# A minibinder against the protein component of ribonuclease P

A phenylalanine sits on a loop just beyond the first helix of the ribonuclease P protein component from Desulfuromonas. Together with neighbouring tyrosines, prolines and aliphatic side chains, it formed the site for a helical minibinder of 94 residues. All structures and binding effects described here came from a model, and experiments might show something different.

Target sequence: MVNSILETLKFPSVYRLRRRKEFNDTWNRGKKYHTDHFIVIILENKLGPTRLGITASRKVGGAVQRNRVKRLLREVFRTNYPVLKHPVDFSIIAKKGSTSLTYEEVQSEIKHLLTG

Starting binder sequence: MSKEIAIMINFLISMAQYFMGQPGGLPKKAEKLAKEAIKLLIKKMKDEKKIKELAKKTEEKRDKARELVKQGKVEEGKKLLEEIAEEMVKFLKQ

This is the structural model for those sequences.
Amino acid sequence: MVNSILETLKFPSVYRLRRRKEFNDTWNRGKKYHTDHFIVIILENKLGPTRLGITASRKVGGAVQRNRVKRLLREVFRTNYPVLKHPVDFSIIAKKGSTSLTYEEVQSEIKHLLTG
Amino acid sequence: MSKEIAIMINFLISMAQYFMGQPGGLPKKAEKLAKEAIKLLIKKMKDEKKIKELAKKTEEKRDKARELVKQGKVEEGKKLLEEIAEEMVKFLKQ
């Protein structure tokens, strides 16, 4: 709790899901929203702050392609940061075809899920 | 940790992060007040009566701030965040 709160005060560009258990919790208990190229999973958390986790398996592309789509998602998240009443964990799973998208295409697919 | 403190901390963090991602960023005064409010909320978190009172006192303004963001009224939202954070700091120091 205390160490997590100290990290909160640094105001990083994005707070991240880091542990496999956290990703598993979102999959098992979160609400899943499918877009053409992503699965966006939203789970209320009581720990604050709102966090982002990204999964891009080898099925969606090579390492350079996977890292690119992760960077695009982080940028979309940074510039459209969720202003929701309750803190949530966002877990976004990239699907096939997602690595070919532009920033604007990624934003158009997920922005409405970020803003509520 | 109570639901009220999580909501207030999430409000301060999410609004600050949102404005940091906008052109012009977040004014230094608003950032300072938001950080101070978070520190005080953590320090006073076991005073559940005081936390619930503050949550109730600031609820309407917090809702308005979120609505301003949805409307794209970025500068009004930044000003309201600063006002709310200052109100929280003053209340929690009493």

The binder's first helix lay across the site, with Asn10 and Gln17 making hydrogen bonds among largely nonpolar contacts. Its second helix met the target's Leu9 and Phe11, and its third met the target's Val83 and Lys85. Each mutant was made from, and compared with, the best design so far, called the parent sequence. All edits were to the binder.

## M1Y and N10M

With M1Y and N10M introduced, the predicted affinity fell sharply. The binder's terminal Met1 had rested on the target's Leu47. Its Asn10 had lain against the target's Pro87, hydrogen bonding to Thr50 and the backbone of Leu84 and Lys85. Methionine cannot reproduce those bonds, a plausible cause, but the mutant had no reliable bound structure and the edits could not be judged separately.

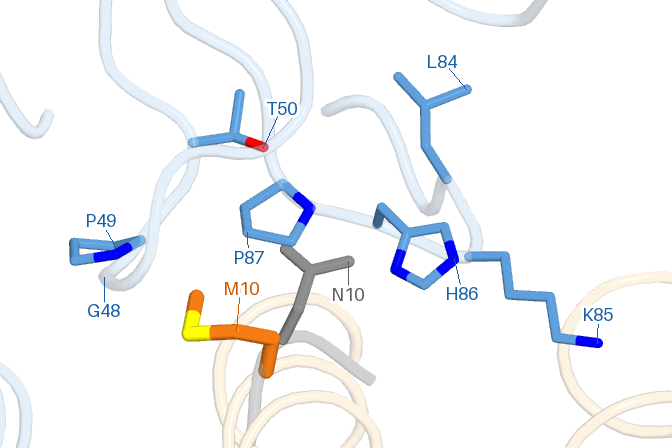
The N10M edit near the target's Thr50, Leu84, Lys85 and Pro87, with the old side chain gray, the new one orange and target residues blue. Throughout, dashed lines are the polar contacts of just the one model drawn; the text counts only contacts that most of the models share.

## Q17W

The Q17W variant was expected to bind far more weakly than the parent sequence. The binder's Gln17 had hydrogen bonded to the backbone of the target's Pro12 while leaning on Tyr81. The model could not place the mutant with confidence. A rigid indole was probably a poor substitute for a slender, flexible amide at this spot.

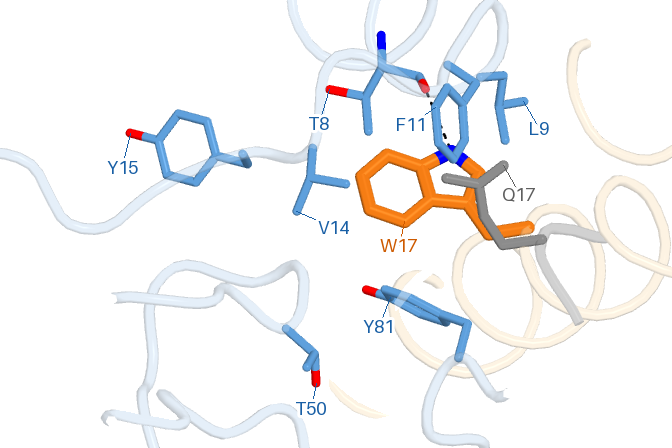
The Q17W edit among the target's Leu9, Phe11, Tyr15 and Tyr81.

## E31S

The sequence containing E31S was predicted to bind more tightly. Glu31, on the binder's second helix, had pressed against the target's Phe11, which serine only grazed. Elsewhere, the binder's Gln17 gained a hydrogen bond to the target's Tyr15, while its Met1 left Leu47. Withdrawing a carboxylate from an aromatic neighbour may have helped, since burying an unpaired charge is costly. E31S entered the parent sequence.

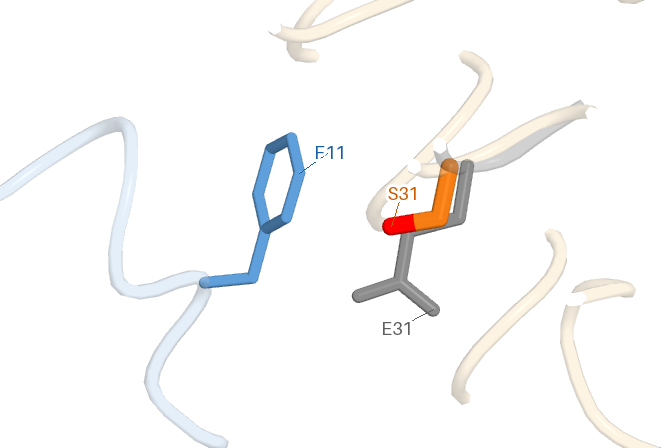
The E31S edit beside the target's Phe11.

## I5L and K44A

With I5L and K44A introduced, the computed affinity held steady. Neither position, on the binder's first and second helices respectively, had a lasting contact with the target before or after. The binder's Lys35 lost its contact with the target's Leu9 at no evident cost. Neither edit was kept.

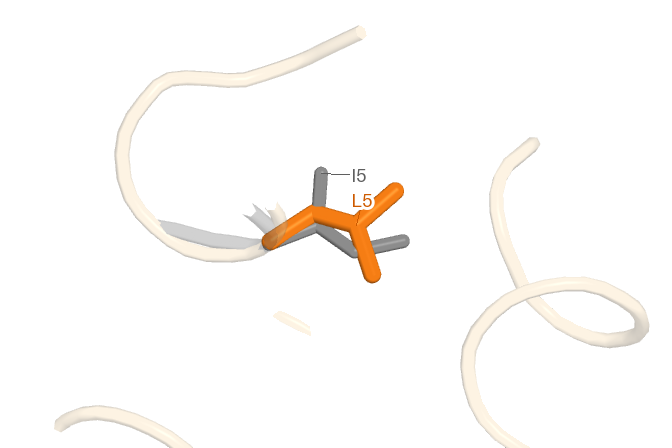
The I5L edit, with no target residue near enough to be drawn.

## N10R and M15V

The variant carrying N10R and M15V was expected to show much weaker binding than the parent sequence. The binder's Asn10 had bonded to the backbone of the target's Leu84 and Lys85, and its Met15 had covered Val83. No trustworthy complex emerged. Arginine may have been too long for the first site, or valine too short for the second; the pair could not distinguish these explanations.

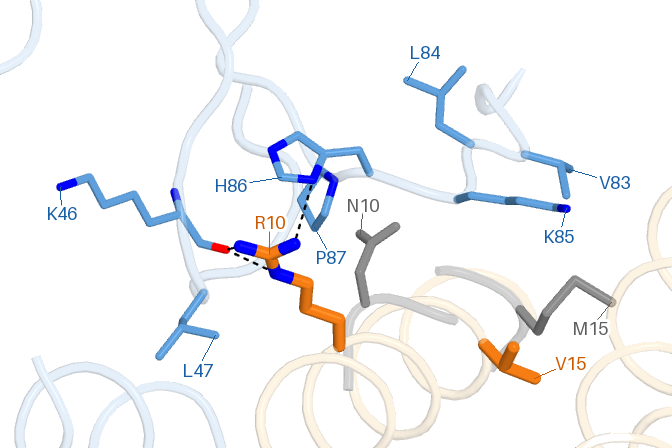
The N10R and M15V edits near the target's Val83, Leu84, Lys85 and Pro87.

## A6L and E59Q

The sequence containing A6L and E59Q bound with about the same predicted tightness. At binder position 6, leucine brushed the target's Lys46 as lightly as alanine had. Glu59, on the binder's third helix, had only a marginal contact with the target's Lys85 in this parent, and glutamine had no persistent one. There was apparently little attraction to lose by removing the charge. The parent sequence stayed.

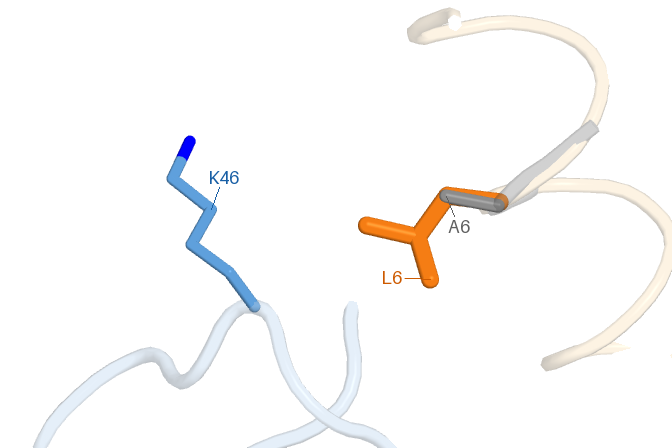
The A6L edit beside the target's Lys46.

## N10Y

With N10Y introduced, the modelled affinity dropped steeply. The binder gave up the amide that had bonded to the backbone of the target's Leu84 and Lys85, and no convincing binding arrangement remained. This single edit showed that position 10 was sensitive in its own right. Tyrosine can form hydrogen bonds, but its hydroxyl probably reached too far to serve the same partners.

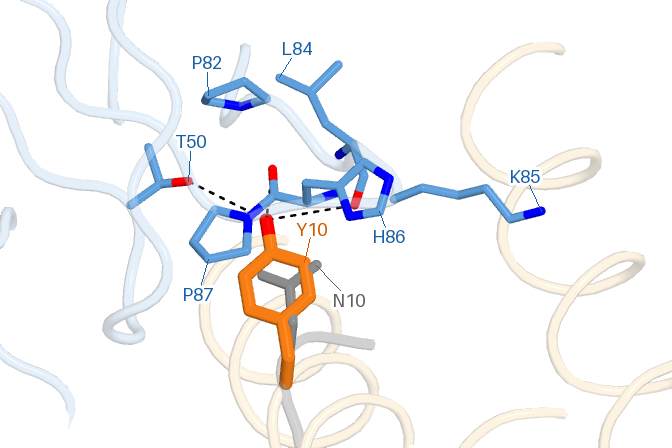
The N10Y edit near the target's Thr50, Leu84, Lys85 and Pro87.

## Q17W and K39I

The variant with Q17W and K39I was expected to bind far more weakly than the parent sequence. The binder's Gln17 had bonded to the target's Tyr15 and Pro12 backbone, and its Lys39 had lain against Leu9. The mutant's position on the target was uncertain. Because Q17W alone had been similarly damaging in the earlier parent, little could be learned about K39I.

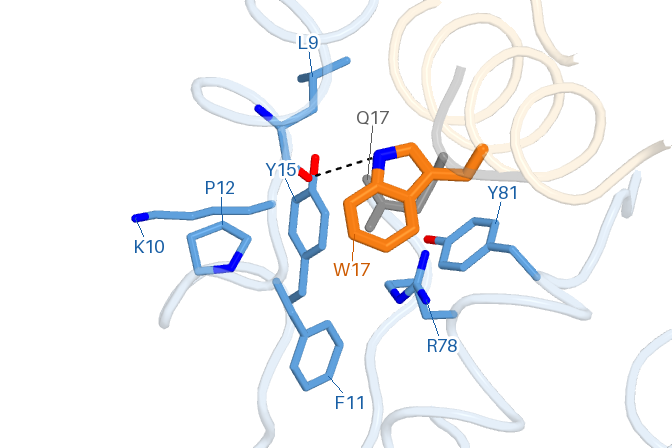
The Q17W edit near the target's Phe11, Pro12, Tyr15 and Tyr81.

## I5L

The sequence containing I5L alone was predicted to bind with unchanged tightness. Neither isomer engaged the target consistently, and the contact between the binder's Lys35 and the target's Leu9 again disappeared. Moving a methyl branch outside the interface seemed to matter little, and the edit was dropped.

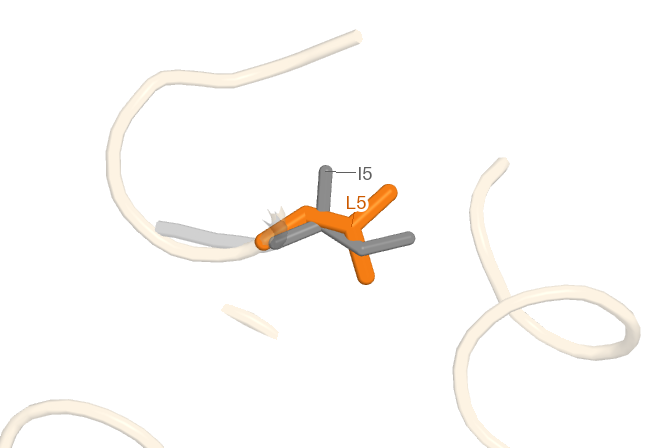
The I5L edit, shown without target residues because none lay close enough.

## N10Y and Q17V

With N10Y and Q17V introduced, the predicted affinity fell a long way. The binder lost the amides that had bonded to the target's Leu84 and Lys85 on one side and Pro12 and Tyr15 on the other, and the model found no dependable complex. N10Y alone had done as much, so the effect of valine remained unknown.

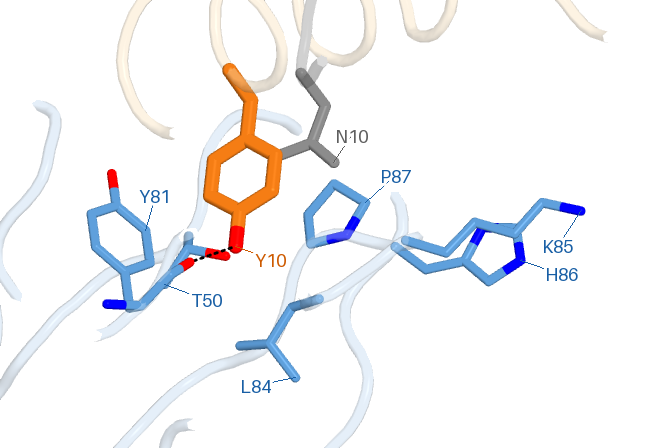
The N10Y edit beside the target's Tyr81, Leu84, Lys85 and His86.

## N10D

The N10D variant was expected to show weaker binding than the parent sequence. Aspartate lay against the target's Pro49 and Pro87 and bonded to the side chain and backbone of Thr50, but the bonds to Leu84 and Lys85 were gone. The binder shifted, losing contacts from its Ile7, Ala16 and Gln17 to the target's His86, Phe11 and Tyr15, respectively. Aspartate matches asparagine in size but cannot donate a hydrogen bond to a backbone carbonyl, which may explain the move.

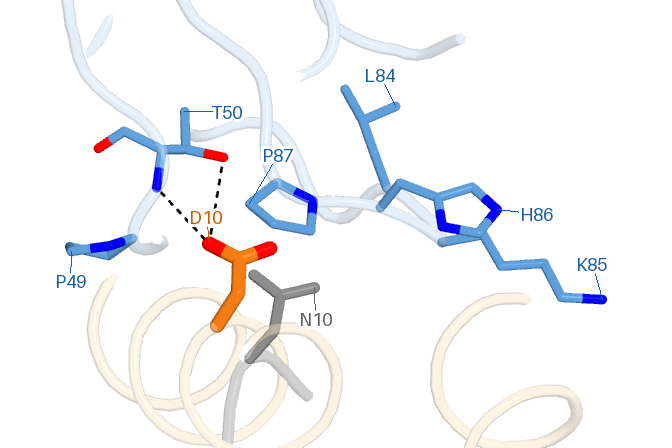
The N10D edit among the target's Pro49, Thr50, Leu84 and Pro87.

## K44A

The sequence containing K44A alone bound about as tightly as the parent sequence in the model. Neither lysine nor alanine at this position on the binder's second helix held on to the target, consistent with a charge that contributed little to recognition. The edit was not retained.

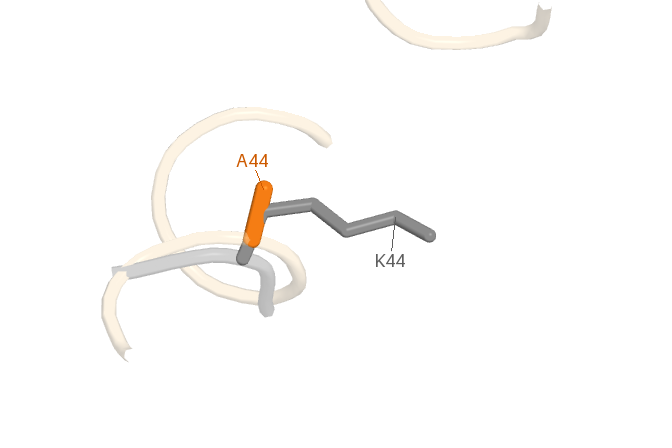
The K44A edit, with no target residue within drawing range.

## A16V

With A16V introduced, the computed affinity stayed level. Valine on the binder's first helix met the target's Phe11, as alanine had. The binder's Ile7 lost contact with the target's His86, and its Arg66 came near the like-charged Lys85. The extra nonpolar bulk seemed to fit without net benefit, and Ala16 stayed.

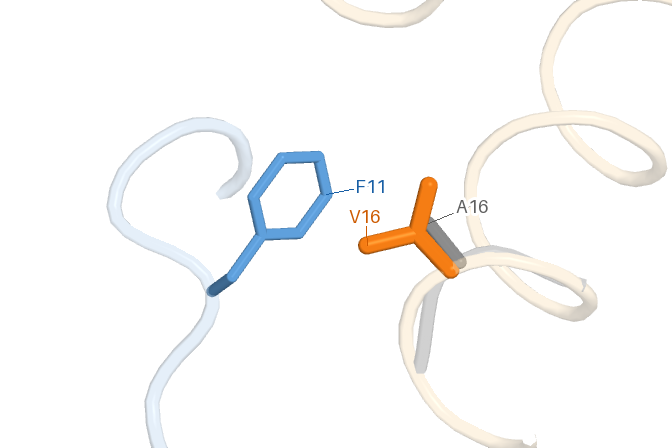
The A16V edit beside the target's Phe11.

## Q17H

The Q17H variant was expected to bind more weakly than the parent sequence. Histidine kept the bond to the backbone of the target's Pro12 and nestled among Phe11, Tyr15 and Tyr81, but lost glutamine's hydrogen bond to Tyr15. The binder's Arg66 again approached the target's Lys85. A small polar ring appeared to fit better than tryptophan while lacking the adaptability of glutamine.

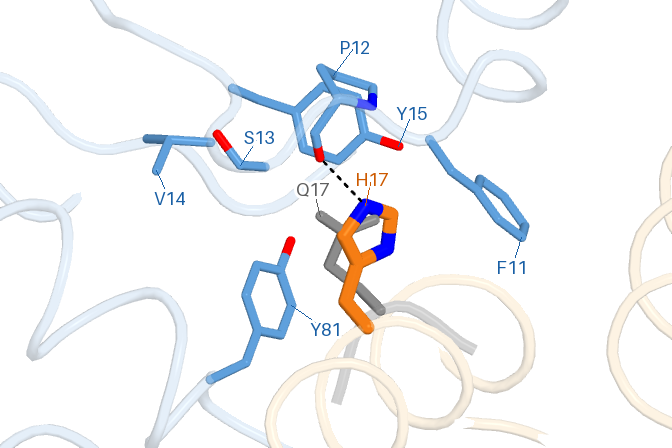
The Q17H edit among the target's Phe11, Pro12, Tyr15 and Tyr81.

## N10F

The sequence containing N10F was predicted to bind much more loosely. The ring lay against the target's Pro49, Lys85, His86 and Pro87, but could not replace asparagine's backbone hydrogen bonds. The binder's Gln17 also lost its bond to the target's Tyr15, although its Ile38 reached Phe11. Broader nonpolar contact apparently did not compensate for covering polar groups without giving them a partner.

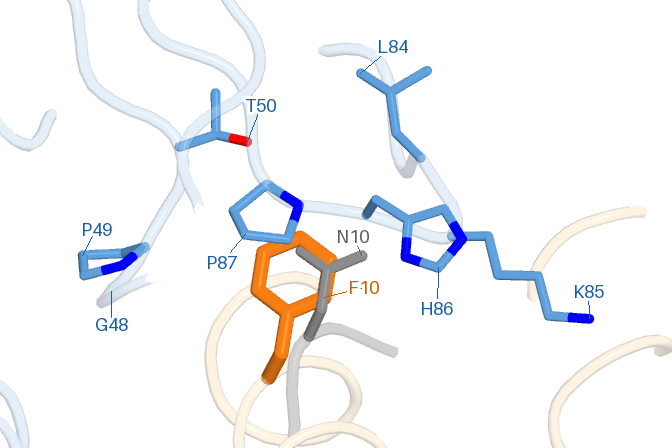
The N10F edit among the target's Pro49, Lys85, His86 and Pro87.

## I13T and R66I

With I13T and R66I introduced, the predicted affinity rose. On the binder's first helix, threonine kept isoleucine's contact with the target's Tyr15 but gave up Thr8. On the third, Ile66 touched both Val83 and Lys85 of the target, where arginine had touched Val83. The binder's Met1, Ala6 and Ile9 settled against the target's loop from Lys46 to Gly48. In exchange, its Asn10 and Gln17 lost their bonds to the target's Lys85 and Tyr15, and its Ser14 left Tyr81.

Replacing a positive charge near a lysine with a hydrocarbon may have helped, as may a smaller residue at position 13, but neither edit was tested alone. Both entered the parent sequence.

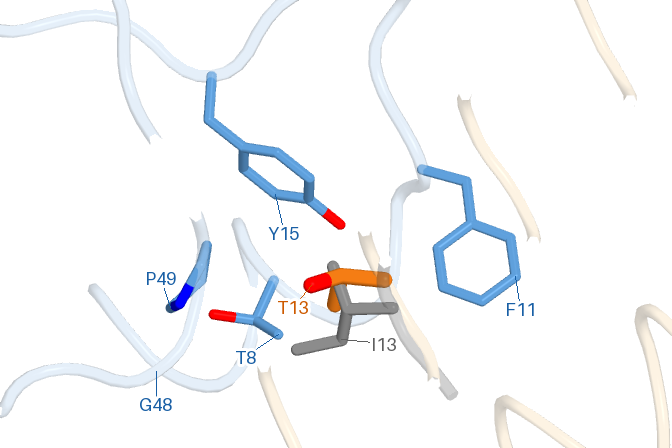
The I13T edit near the target's Thr8, Phe11, Tyr15 and Pro49.

## A6G

The A6G variant was expected to show weaker binding than the new parent sequence. The binder's Ala6 had rested on the target's Lys46, whereas glycine only skimmed that loop and Pro87. The binder's Ile9 lost the target's Pro49 to Thr13, and its Gln17 lost a bond to the Ser13 backbone. Leucine had been tolerated here in the previous parent, so the likely trouble was the absence of a side chain, which reduces packing and loosens a helix.

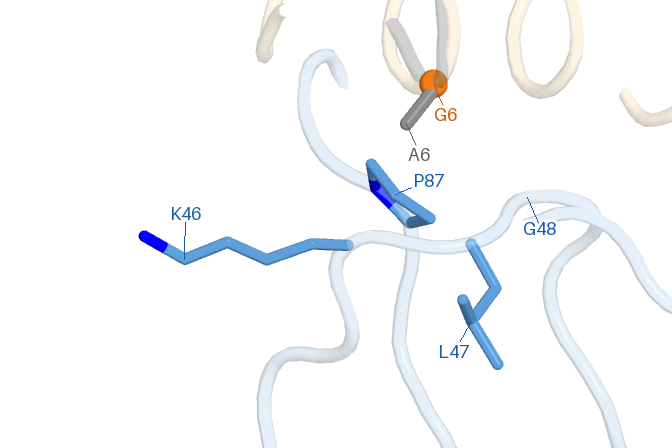
The A6G edit near the target's Lys46, Leu47, Gly48 and Pro87.

## K3R

The sequence containing K3R bound with essentially unchanged tightness in the model. Lys3, early in the binder's first helix, had only glanced the target's His86. Arginine hydrogen bonded to it and formed a salt bridge with the target's Glu44. Such peripheral pairs compete with water, which may be why they brought no clear gain. The edit was not kept.

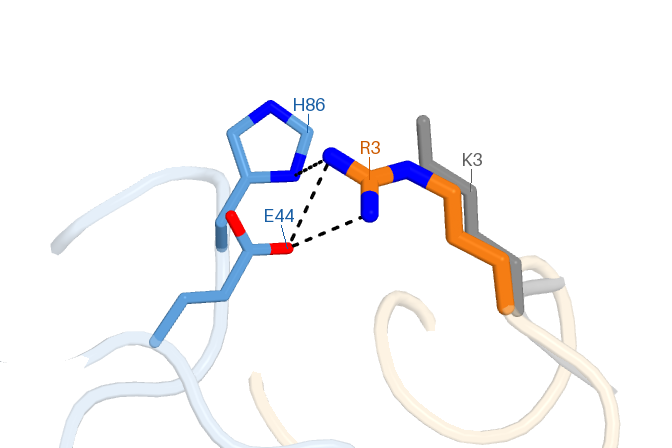
The K3R edit near the target's Glu44 and His86.

## K70D

With K70D introduced, the modelled affinity increased. Lys70, on the binder's third helix, had scarcely reached the target's terminal Gly116, and aspartate made no lasting contact. Farther away, the binder's Gln17 exchanged its bond to the target's Pro12 backbone for bonds to the Thr8 and Phe11 backbone, and traded contact with Tyr15 for Leu9. The binder's Ala16 left the target's Phe11. Local contacts did not explain the gain, though a less positive binder might suit this basic target. K70D was retained.

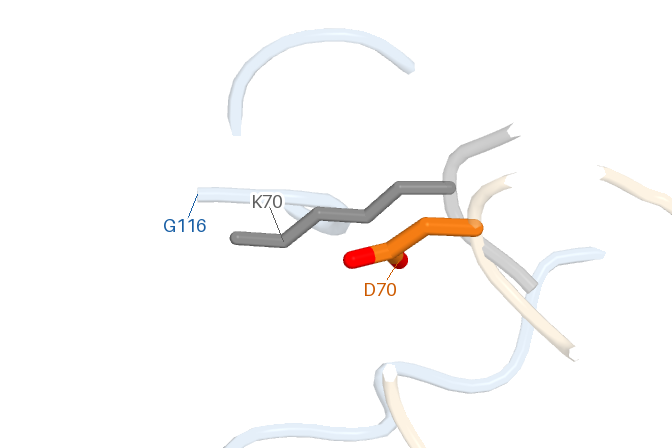
The K70D edit near the target's Gly116.

## The resulting design

The best design carried E31S, I13T, R66I and K70D. It was predicted to bind far more strongly than the starting sequence, with a confidently modelled interface.

Final binder sequence: MSKEIAIMINFLTSMAQYFMGQPGGLPKKASKLAKEAIKLLIKKMKDEKKIKELAKKTEEKRDKAIELVDQGKVEEGKKLLEEIAEEMVKFLKQ

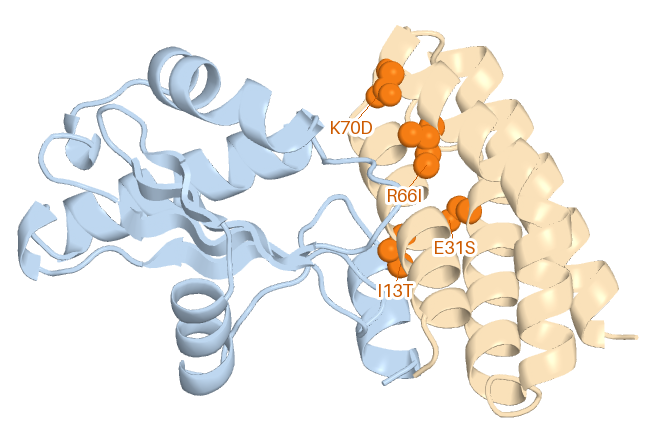
The whole final complex, with the target pale blue, the binder pale orange and side chains that differ from the start as orange spheres.

## What the target wanted from a binder

The predictions favored amides at binder positions 10 and 17. In the final complex, Asn10 bonded to the target's Thr50 and Leu84, and Gln17 to the backbone of Thr8, Phe11 and Ser13. Their exact partners varied between designs, but every mutant that replaced either had weaker predicted binding. Aromatic rings or aspartate at position 10, and tryptophan or histidine at 17, were the clearest things to avoid.

Nonpolar contacts surrounded these anchors. The binder's Met15, Tyr18, Ile66 and Val69 covered the target's Val83, its Met20 met Phe11, and its second helix lay along the target's first. The binder's Glu59 and Asp63 paired with the target's Lys85, though the value of those salt bridges was not established.

The predictions also favored serine over glutamate at binder position 31, alanine over glycine at 6, aspartate over lysine at 70, and Thr13 with Ile66 as a pair. Extra bulk at positions 6 and 16 and a peripheral salt bridge from position 3 offered no clear predicted benefit.